# Reshaping a minibinder against a cyanobacterial hemerythrin domain

The target is a hemerythrin HHE cation binding domain protein from Cyanophyceae. Its site is almost entirely helical, a surface where glutamates and a few basic residues lie among hydrophobic side chains.

Target sequence: MAKVKNILDLIEEDHRKVEKLLQEIEKTKDPQKSQEIFKEIYKELNLHAQAEELVFYPAMQEYEETKQYIEEAEQEHISAEIILEQLTSISAEDSEFSTKIQDLKQQVKHHVEEEEKEIFAAVRQYIDEQELEQMGKKFQATKLRLAPNIEVAMA

Starting binder, 69 residues: SEEELLAIVLIKRLAIVLHLYAEVREEARRSSDDEEREELEEEQERLLRFAGRLQREIPEVLRRIRESQ

In silico complex, binder last:
Amino acid sequence: MAKVKNILDLIEEDHRKVEKLLQEIEKTKDPQKSQEIFKEIYKELNLHAQAEELVFYPAMQEYEETKQYIEEAEQEHISAEIILEQLTSISAEDSEFSTKIQDLKQQVKHHVEEEEKEIFAAVRQYIDEQELEQMGKKFQATKLRLAPNIEVAMA
Amino acid sequence: SEEELLAIVLIKRLAIVLHLYAEVREEARRSSDDEEREELEEEQERLLRFAGRLQREIPEVLRRIRESQ
Repeated sequence: MAKVKNILDLIEEDHRKVEKLLQEIEKTKDPQKSQEIFKEIYKELNLHAQAEELVFYPAMQEYEETKQYIEEAEQEHISAEIILEQLTSISAEDSEFSTKIQDLKQQVKHHVEEEEKEIFAAVRQYIDEQELEQMGKKFQATKLRLAPNIEVAMA
Repeated sequence: SEEELLAIVLIKRLAIVLHLYAEVREEARRSSDDEEREELEEEQERLLRFAGRLQREIPEVLRRIRESQ
């Protein structure tokens, strides 16, 4: 029996997927495997950030109580994307790669904690379940449109 | 530099948004459902606003990079 998930559920799923990938890349010692996992992290994070900015944050503009979070959340996405671009220039065999993965993990942790605790609480107060479900459908459709356009080139 | 990486991120975002805009525009043209077409047109407007912000921001970042050299 299929259950319609709302956008908050889908965002949490993305967060858990990225967190799992970050745990896996930290445990992997094979540089080729690390590179494969990083390509997945790159795609998932860019896909997630763009879908939030195109679907989730525009809905948050409607209320002062949710609108107040948007600027910082966008800056957190930019910061994470900058780390992702730095990583594309570092060999997975280089010790700096592991250091930058740790930087990325901390940035992701900060974003996830703020979004799931403070932002979601505010959103649930002002956006009803039916609209959250409609946003979920748009979020999934947007991710499908975005996916072929998100590519990573490794040095 | 961090400014150069920021430019790369913003340019990639713009390229992605413009490709998405082209897809949505084509779907709106082909739609025979008025409600679906209106929804696609609203999405086009959001994509254009997002692209417009990037198109204003990218030259500012590039100017800062040029001035720092």

Nothing here is measured; every structure and every effect on binding is predicted.

Binder helix 1 runs from target I82 and E85 to target R145, while helix 2 lies against target E53, L54 and E74. Each mutant is built on the best design so far, called the reference, and all substitutions are in the binder.

## 1. L5N + I16G + E23K

For L5N + I16G + E23K, the predicted binding verdict is strongly unfavorable. Binder L5 rests against target I82, E85 and Q86, whereas asparagine keeps only I82. Glycine gives up the packing of I16 on target N149 and may also loosen helix 1. New contacts from K23 to target R145 and L6 to target I78 apparently cannot compensate.

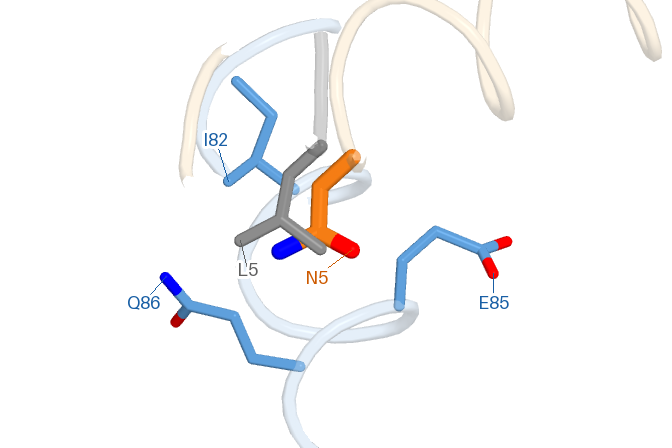
L5N beside target I82, E85 and Q86, with the old side chain gray, the new one orange and target residues blue. These views use one predicted model apiece and draw its polar contacts as dashes; the text counts only contacts that most of the models share.

## 2. E27Q + L40E + F50M

The E27Q + L40E + F50M mutant is predicted to bind far less strongly than the reference. The salt bridge from E27 to target R145 becomes a hydrogen bond, and position 40 loses its glancing contact there. M50 still covers target E53 and L54. Binder L20 and E43 gain contacts, but I16, V24 and L47 lose their packing, so the damage may be distributed.

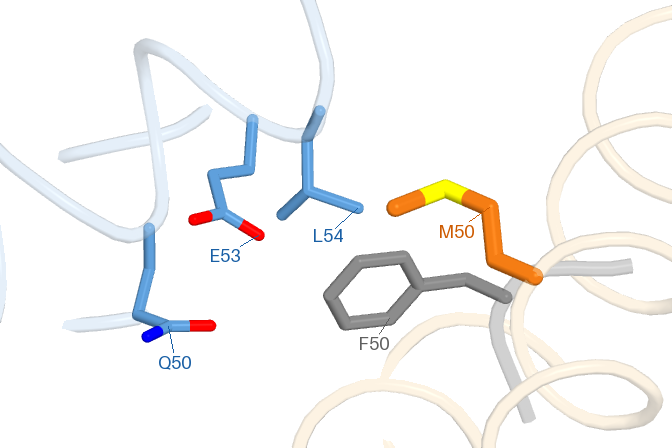
F50M with target Q50, E53 and L54.

## 3. L6N

With L6N, computed affinity worsens. Leucine only grazes target I78 and I82; asparagine sits more closely against I82, while binder I8 loses its contact with target E85. An amide is probably a poor neighbor for these isoleucines, whose side chains offer it no hydrogen bonds.

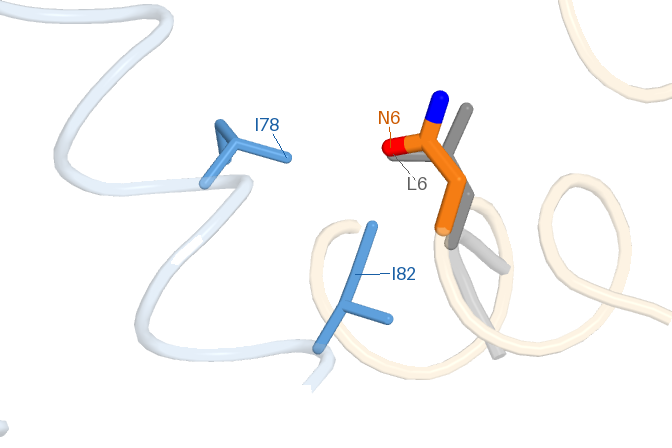
L6N next to target I78 and I82.

## 4. K12D + I16Y + H19L

If the binder acquires K12D + I16Y + H19L, the complex is expected to be much less stable. K12 hydrogen-bonds to target Y42 and pairs with target E85; aspartate loses both and brings a negative charge up to E85. Y16 reaches target Q50, L146, N149 and I150, bonding to the N149 backbone, and L19 stays on N149. Repulsion is a plausible cause, though it is not isolated.

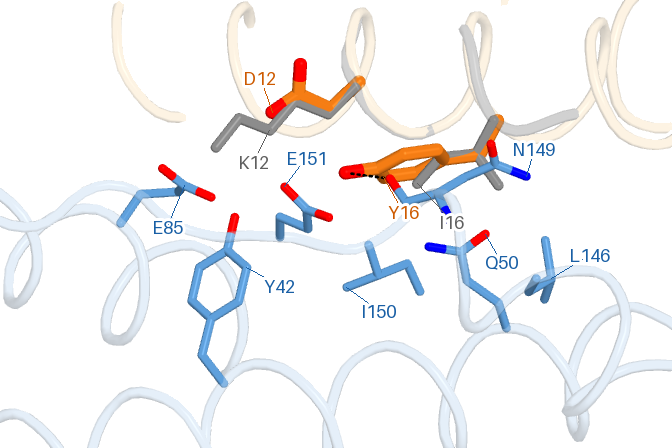
I16Y and K12D among target Y42, Q50, E85, L146, N149 and I150.

## 5. R13H

Between R13H and the reference, the predicted advantage goes to the reference. From helix 1, arginine lies along target Q50 and bridges two target carboxylates, E53 and E81. Histidine, shorter and mostly neutral, manages only a hydrogen bond to E81, and binder I8 and I16 lose their packing. This acidic spot seems to need both reach and charge.

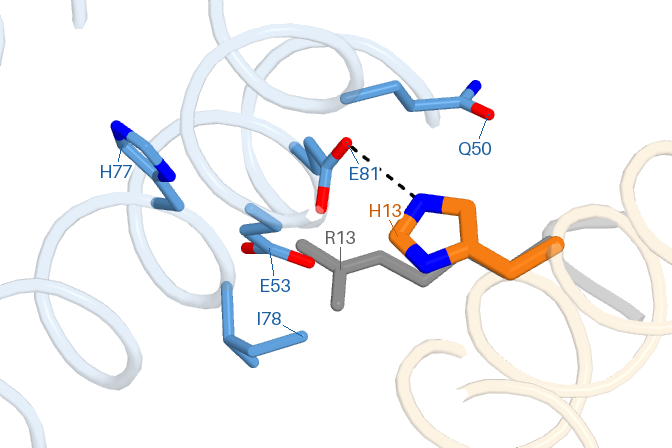
R13H facing target Q50, E53 and E81.

## 6. E2I + K12M + E27V

For E2I + K12M + E27V, the modelled binding verdict is unfavorable. Position 2 remains marginal. M12 leans on target E85 but forms neither the salt bridge nor the hydrogen bond to target Y42, and V27 scarcely reaches target R145, the former partner of E27. Removing two ion pairs together may explain the decline.

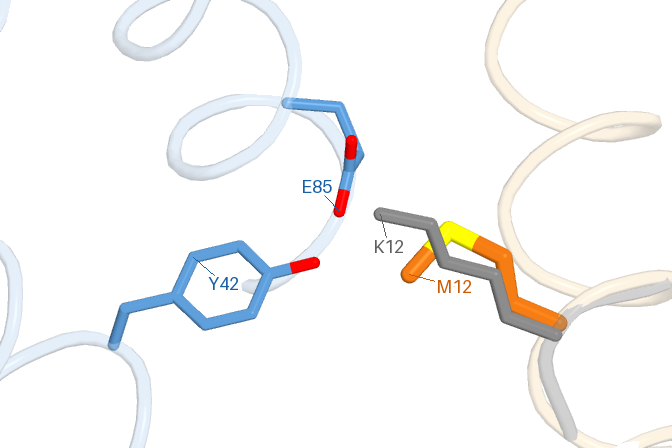
K12M with target Y42 and E85.

## 7. E43R

E43R appears, by prediction, to bind far more weakly than the reference. On helix 2, E43 only brushes target T142 and R145. The mutant cannot be placed reliably, so its contacts are unknown, but an arginine near target K138 and R145 would plausibly be repelled.

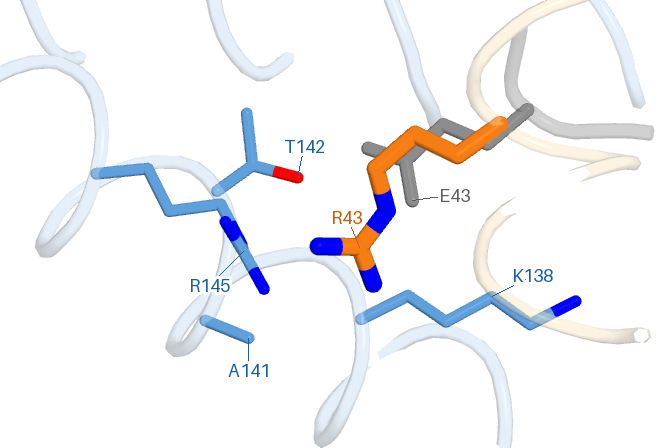
E43R near target K138, T142 and R145.

## 8. H19Y

With H19Y, predicted affinity falls. Both rings rest on target N149, but in the mutant, binder I16, one turn away on helix 1, loses its own contact with that residue. The larger tyrosine may crowd its neighbor off their shared partner.

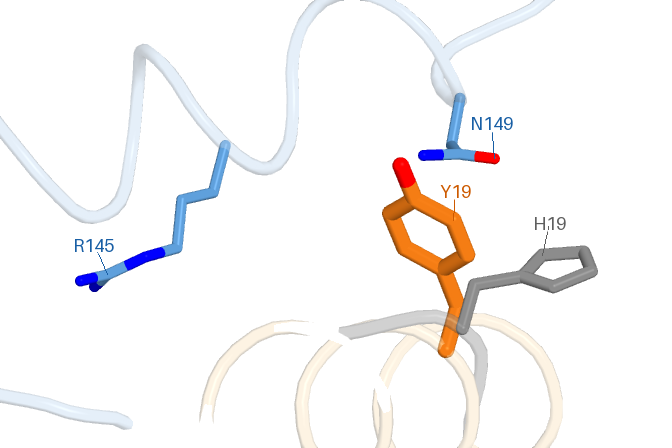
H19Y beside target R145 and N149.

## 9. L47F

Once the binder takes on L47F, the complex is expected to be more stable. This helix 2 position packs against target L54 before and after, and the broader ring may fill the space better. Binder E23 also gains a salt bridge to target R145. L47F is carried forward in the new reference.

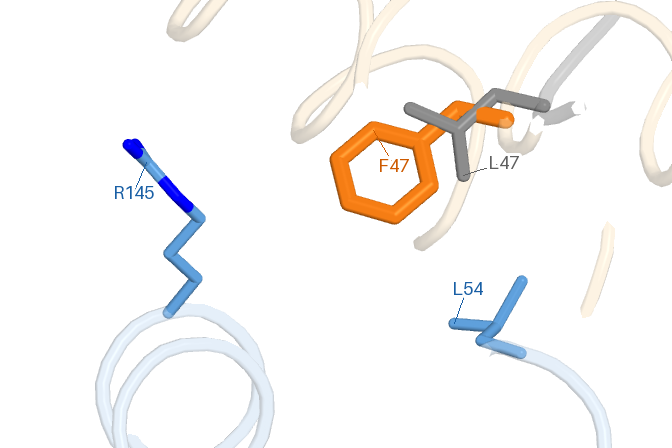
L47F with target L54 and R145.

## 10. R13F + E42F + F47L

Against R13F + E42F + F47L, the reference holds the predicted binding advantage. F13 lies on target Q50, E53 and L54 but forfeits both arginine salt bridges. Position 42 loses its faint contact with target K138, and the restored L47 hardly meets target L54. Two contacts present in the reference also go, L6 with target I82 and E43 with target R145. Extra packing at position 13 seems insufficient to cover these losses.

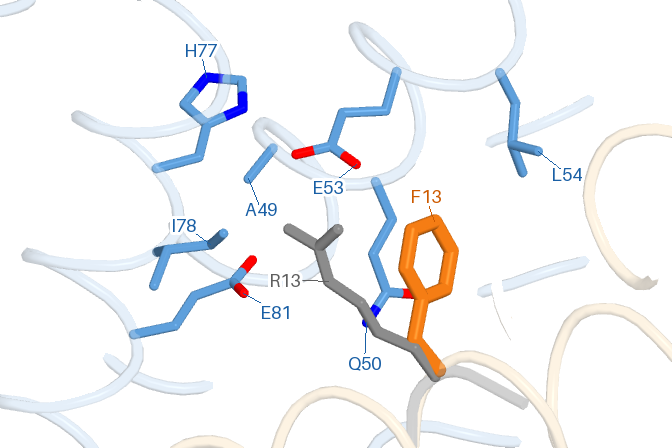
R13F amid target Q50, E53, L54 and E81.

## 11. E23Q + R46N + R53S

For E23Q + R46N + R53S, the computed binding verdict is neutral. Salt bridges from E23 to target R145 and from R53 to target E74 disappear. N46 keeps the hydrogen bond that R46 makes to the target L54 backbone while removing a positive charge near target K138. Relief and loss may cancel, or these charges may matter little. The reference stays.

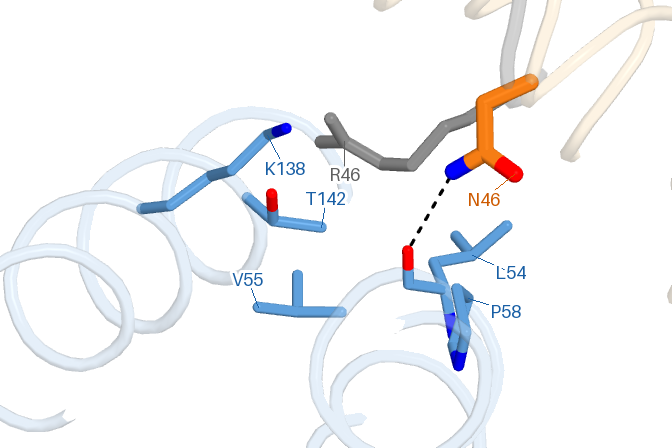
R46N near target L54, V55 and K138.

## 12. D34G

D34G is predicted to bind about as strongly as the reference. Neither residue makes a lasting target contact from this part of helix 2, which probably explains the indifference. The substitution is not kept.

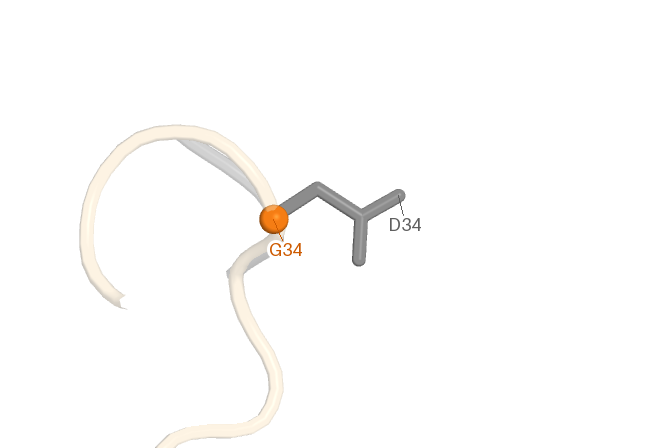
D34G, with no target residue close enough to draw.

## 13. L5I + V24E + F50M

With L5I + V24E + F50M, modelled affinity drops sharply. I5 retains the partners of leucine, while M50 keeps target L54 but loses target E53. E24 gains a salt bridge to target R145 as binder E27 loses its own, suggesting competition. Binder R13, L20 and E43 add contacts, and I8 and I16 shed theirs. This reshuffling does not clearly explain so large a fall.

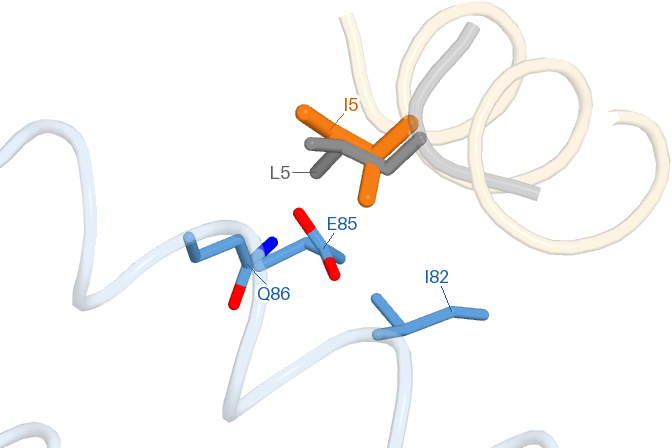
L5I against target I82, E85 and Q86.

## 14. K12W

Given K12W, the complex is expected to be about as stable as before. Tryptophan trades the polar bonds to target Y42 and E85 for packing on target Y42, N46, I150 and A153, while binder L5, L6 and I8 lose some contact. Burying the indole seems to repay roughly what is lost. The reference keeps lysine.

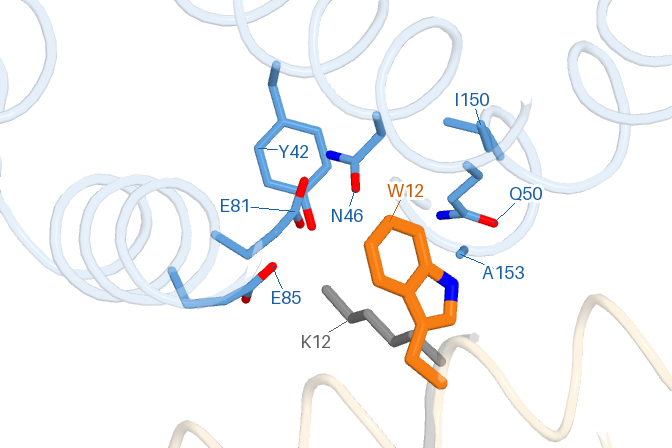
K12W among target Y42, N46, E85, I150 and A153.

## 15. R13T + E43K + F47L

Comparing R13T + E43K + F47L with the reference, predicted binding favors the reference by a wide margin. No trustworthy bound arrangement emerges. The mutant removes the side chains that bridge to target E53, E81 and R145, along with the ring on target L54. Each change runs against a preference suggested by an earlier single substitution.

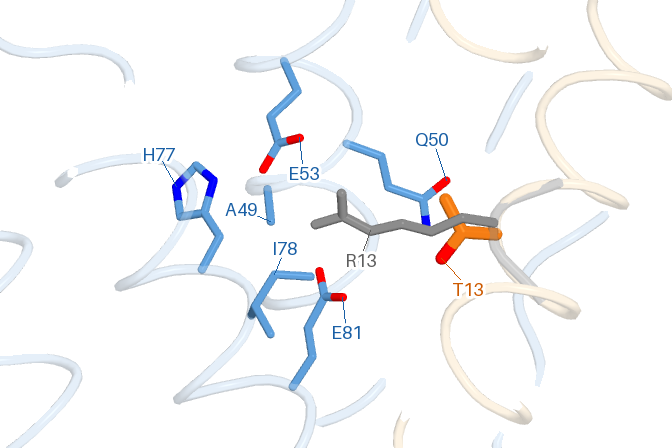
R13T laid onto the reference pose, near target Q50, E53 and E81.

## 16. K12R + R13Y + V24Q

For K12R + R13Y + V24Q, the predicted verdict on binding is heavily unfavorable. The original residues engage target Y42 and E85, the E53 and E81 pair, and R145, respectively; the mutant's placement is too uncertain to assign contacts. Losing R13 is a natural suspect, although the other substitutions may contribute.

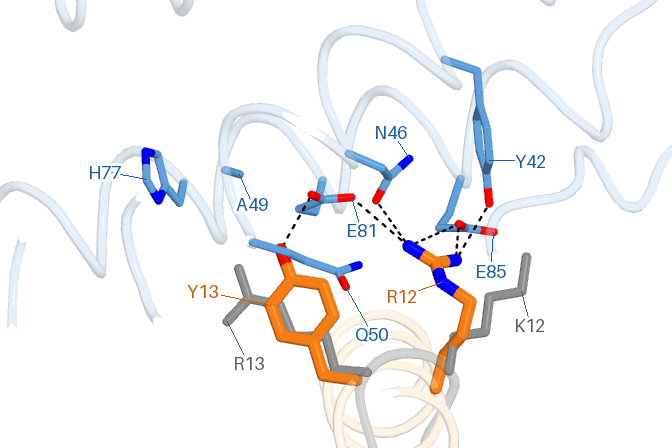
R13Y and K12R with target Y42, Q50, E81 and E85.

## 17. L6I + F50M + R53K

L6I + F50M + R53K is predicted to bind more strongly than the reference. I6 keeps target I82 but leaves I78, M50 stays on target E53 and L54, and K53 preserves the salt bridge to target E74. Binder L5, I8 and V9 lose some packing, so the contacts do not explain the gain. F50M also occurs in two much poorer mutants and cannot be credited alone. All three substitutions enter the reference.

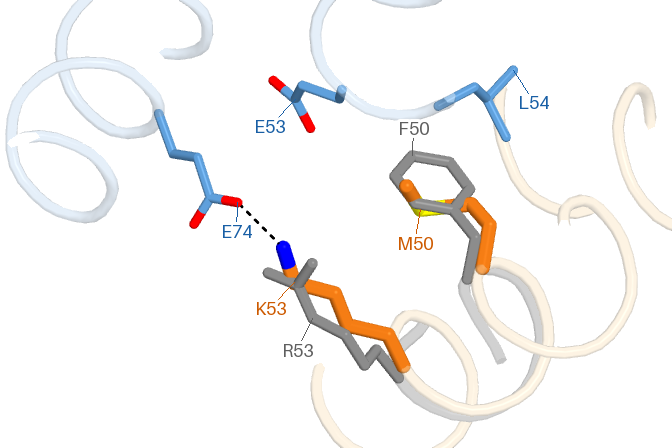
F50M and R53K beside target E53, L54 and E74.

## 18. I8W + H19T + F47L

If the binder acquires I8W + H19T + F47L, the modelled complex is far less stable. W8 turns a faint contact with target E85 into packing and a hydrogen bond, and position 19 still only skims target N149. However, F47 touches both target L54 and R145, whereas leucine reaches only L54. Binder E2 and R13 also lose packing on target I82 and Q50, respectively. The reversion probably accounts for part of the drop.

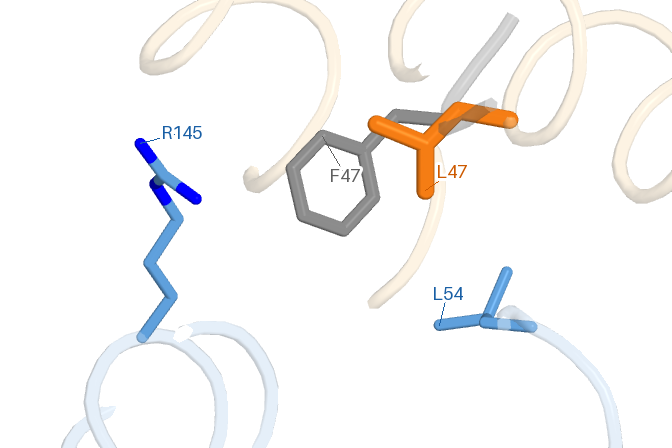
F47L next to target L54 and R145.

## The resulting design

The best design is mutant 17, which carries L6I + L47F + F50M + R53K and is predicted to bind far better than the start.

Final sequence: SEEELIAIVLIKRLAIVLHLYAEVREEARRSSDDEEREELEEEQERFLRMAGKLQREIPEVLRRIRESQ

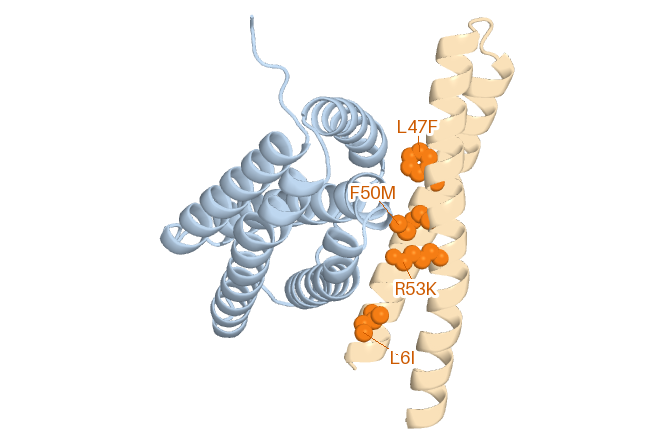
The final complex, with the target pale blue, the binder pale orange and side chains that differ from the start as orange spheres.

## What this target wants

The predictions favor a binder that matches two oppositely charged regions. On the acidic side, binder R13 spans target E53 and E81, and every mutant replacing it fares worse. On the basic side, binder E27 and E43 pair with target R145, although the contribution of E27 is never isolated.

Over target L54, phenylalanine is favored above leucine at binder position 47. M50, I6 and K53 are supported only as a set. Aliphatic binder residues at 5, 6, 9, 16, 20 and 24 line helix 1, packing from target E81 and I82 across to R145, L146 and N149. Binder position 12 accepts either a lysine that pairs with target E85 or a tryptophan that packs nearby.

The predictions argue against a positive charge at binder position 43, asparagine at 6 and tyrosine at 19. Less certainly, since they come only in combinations, they also disfavor an acid at 12 and stripping the hydrophobic side chains from 5 and 16.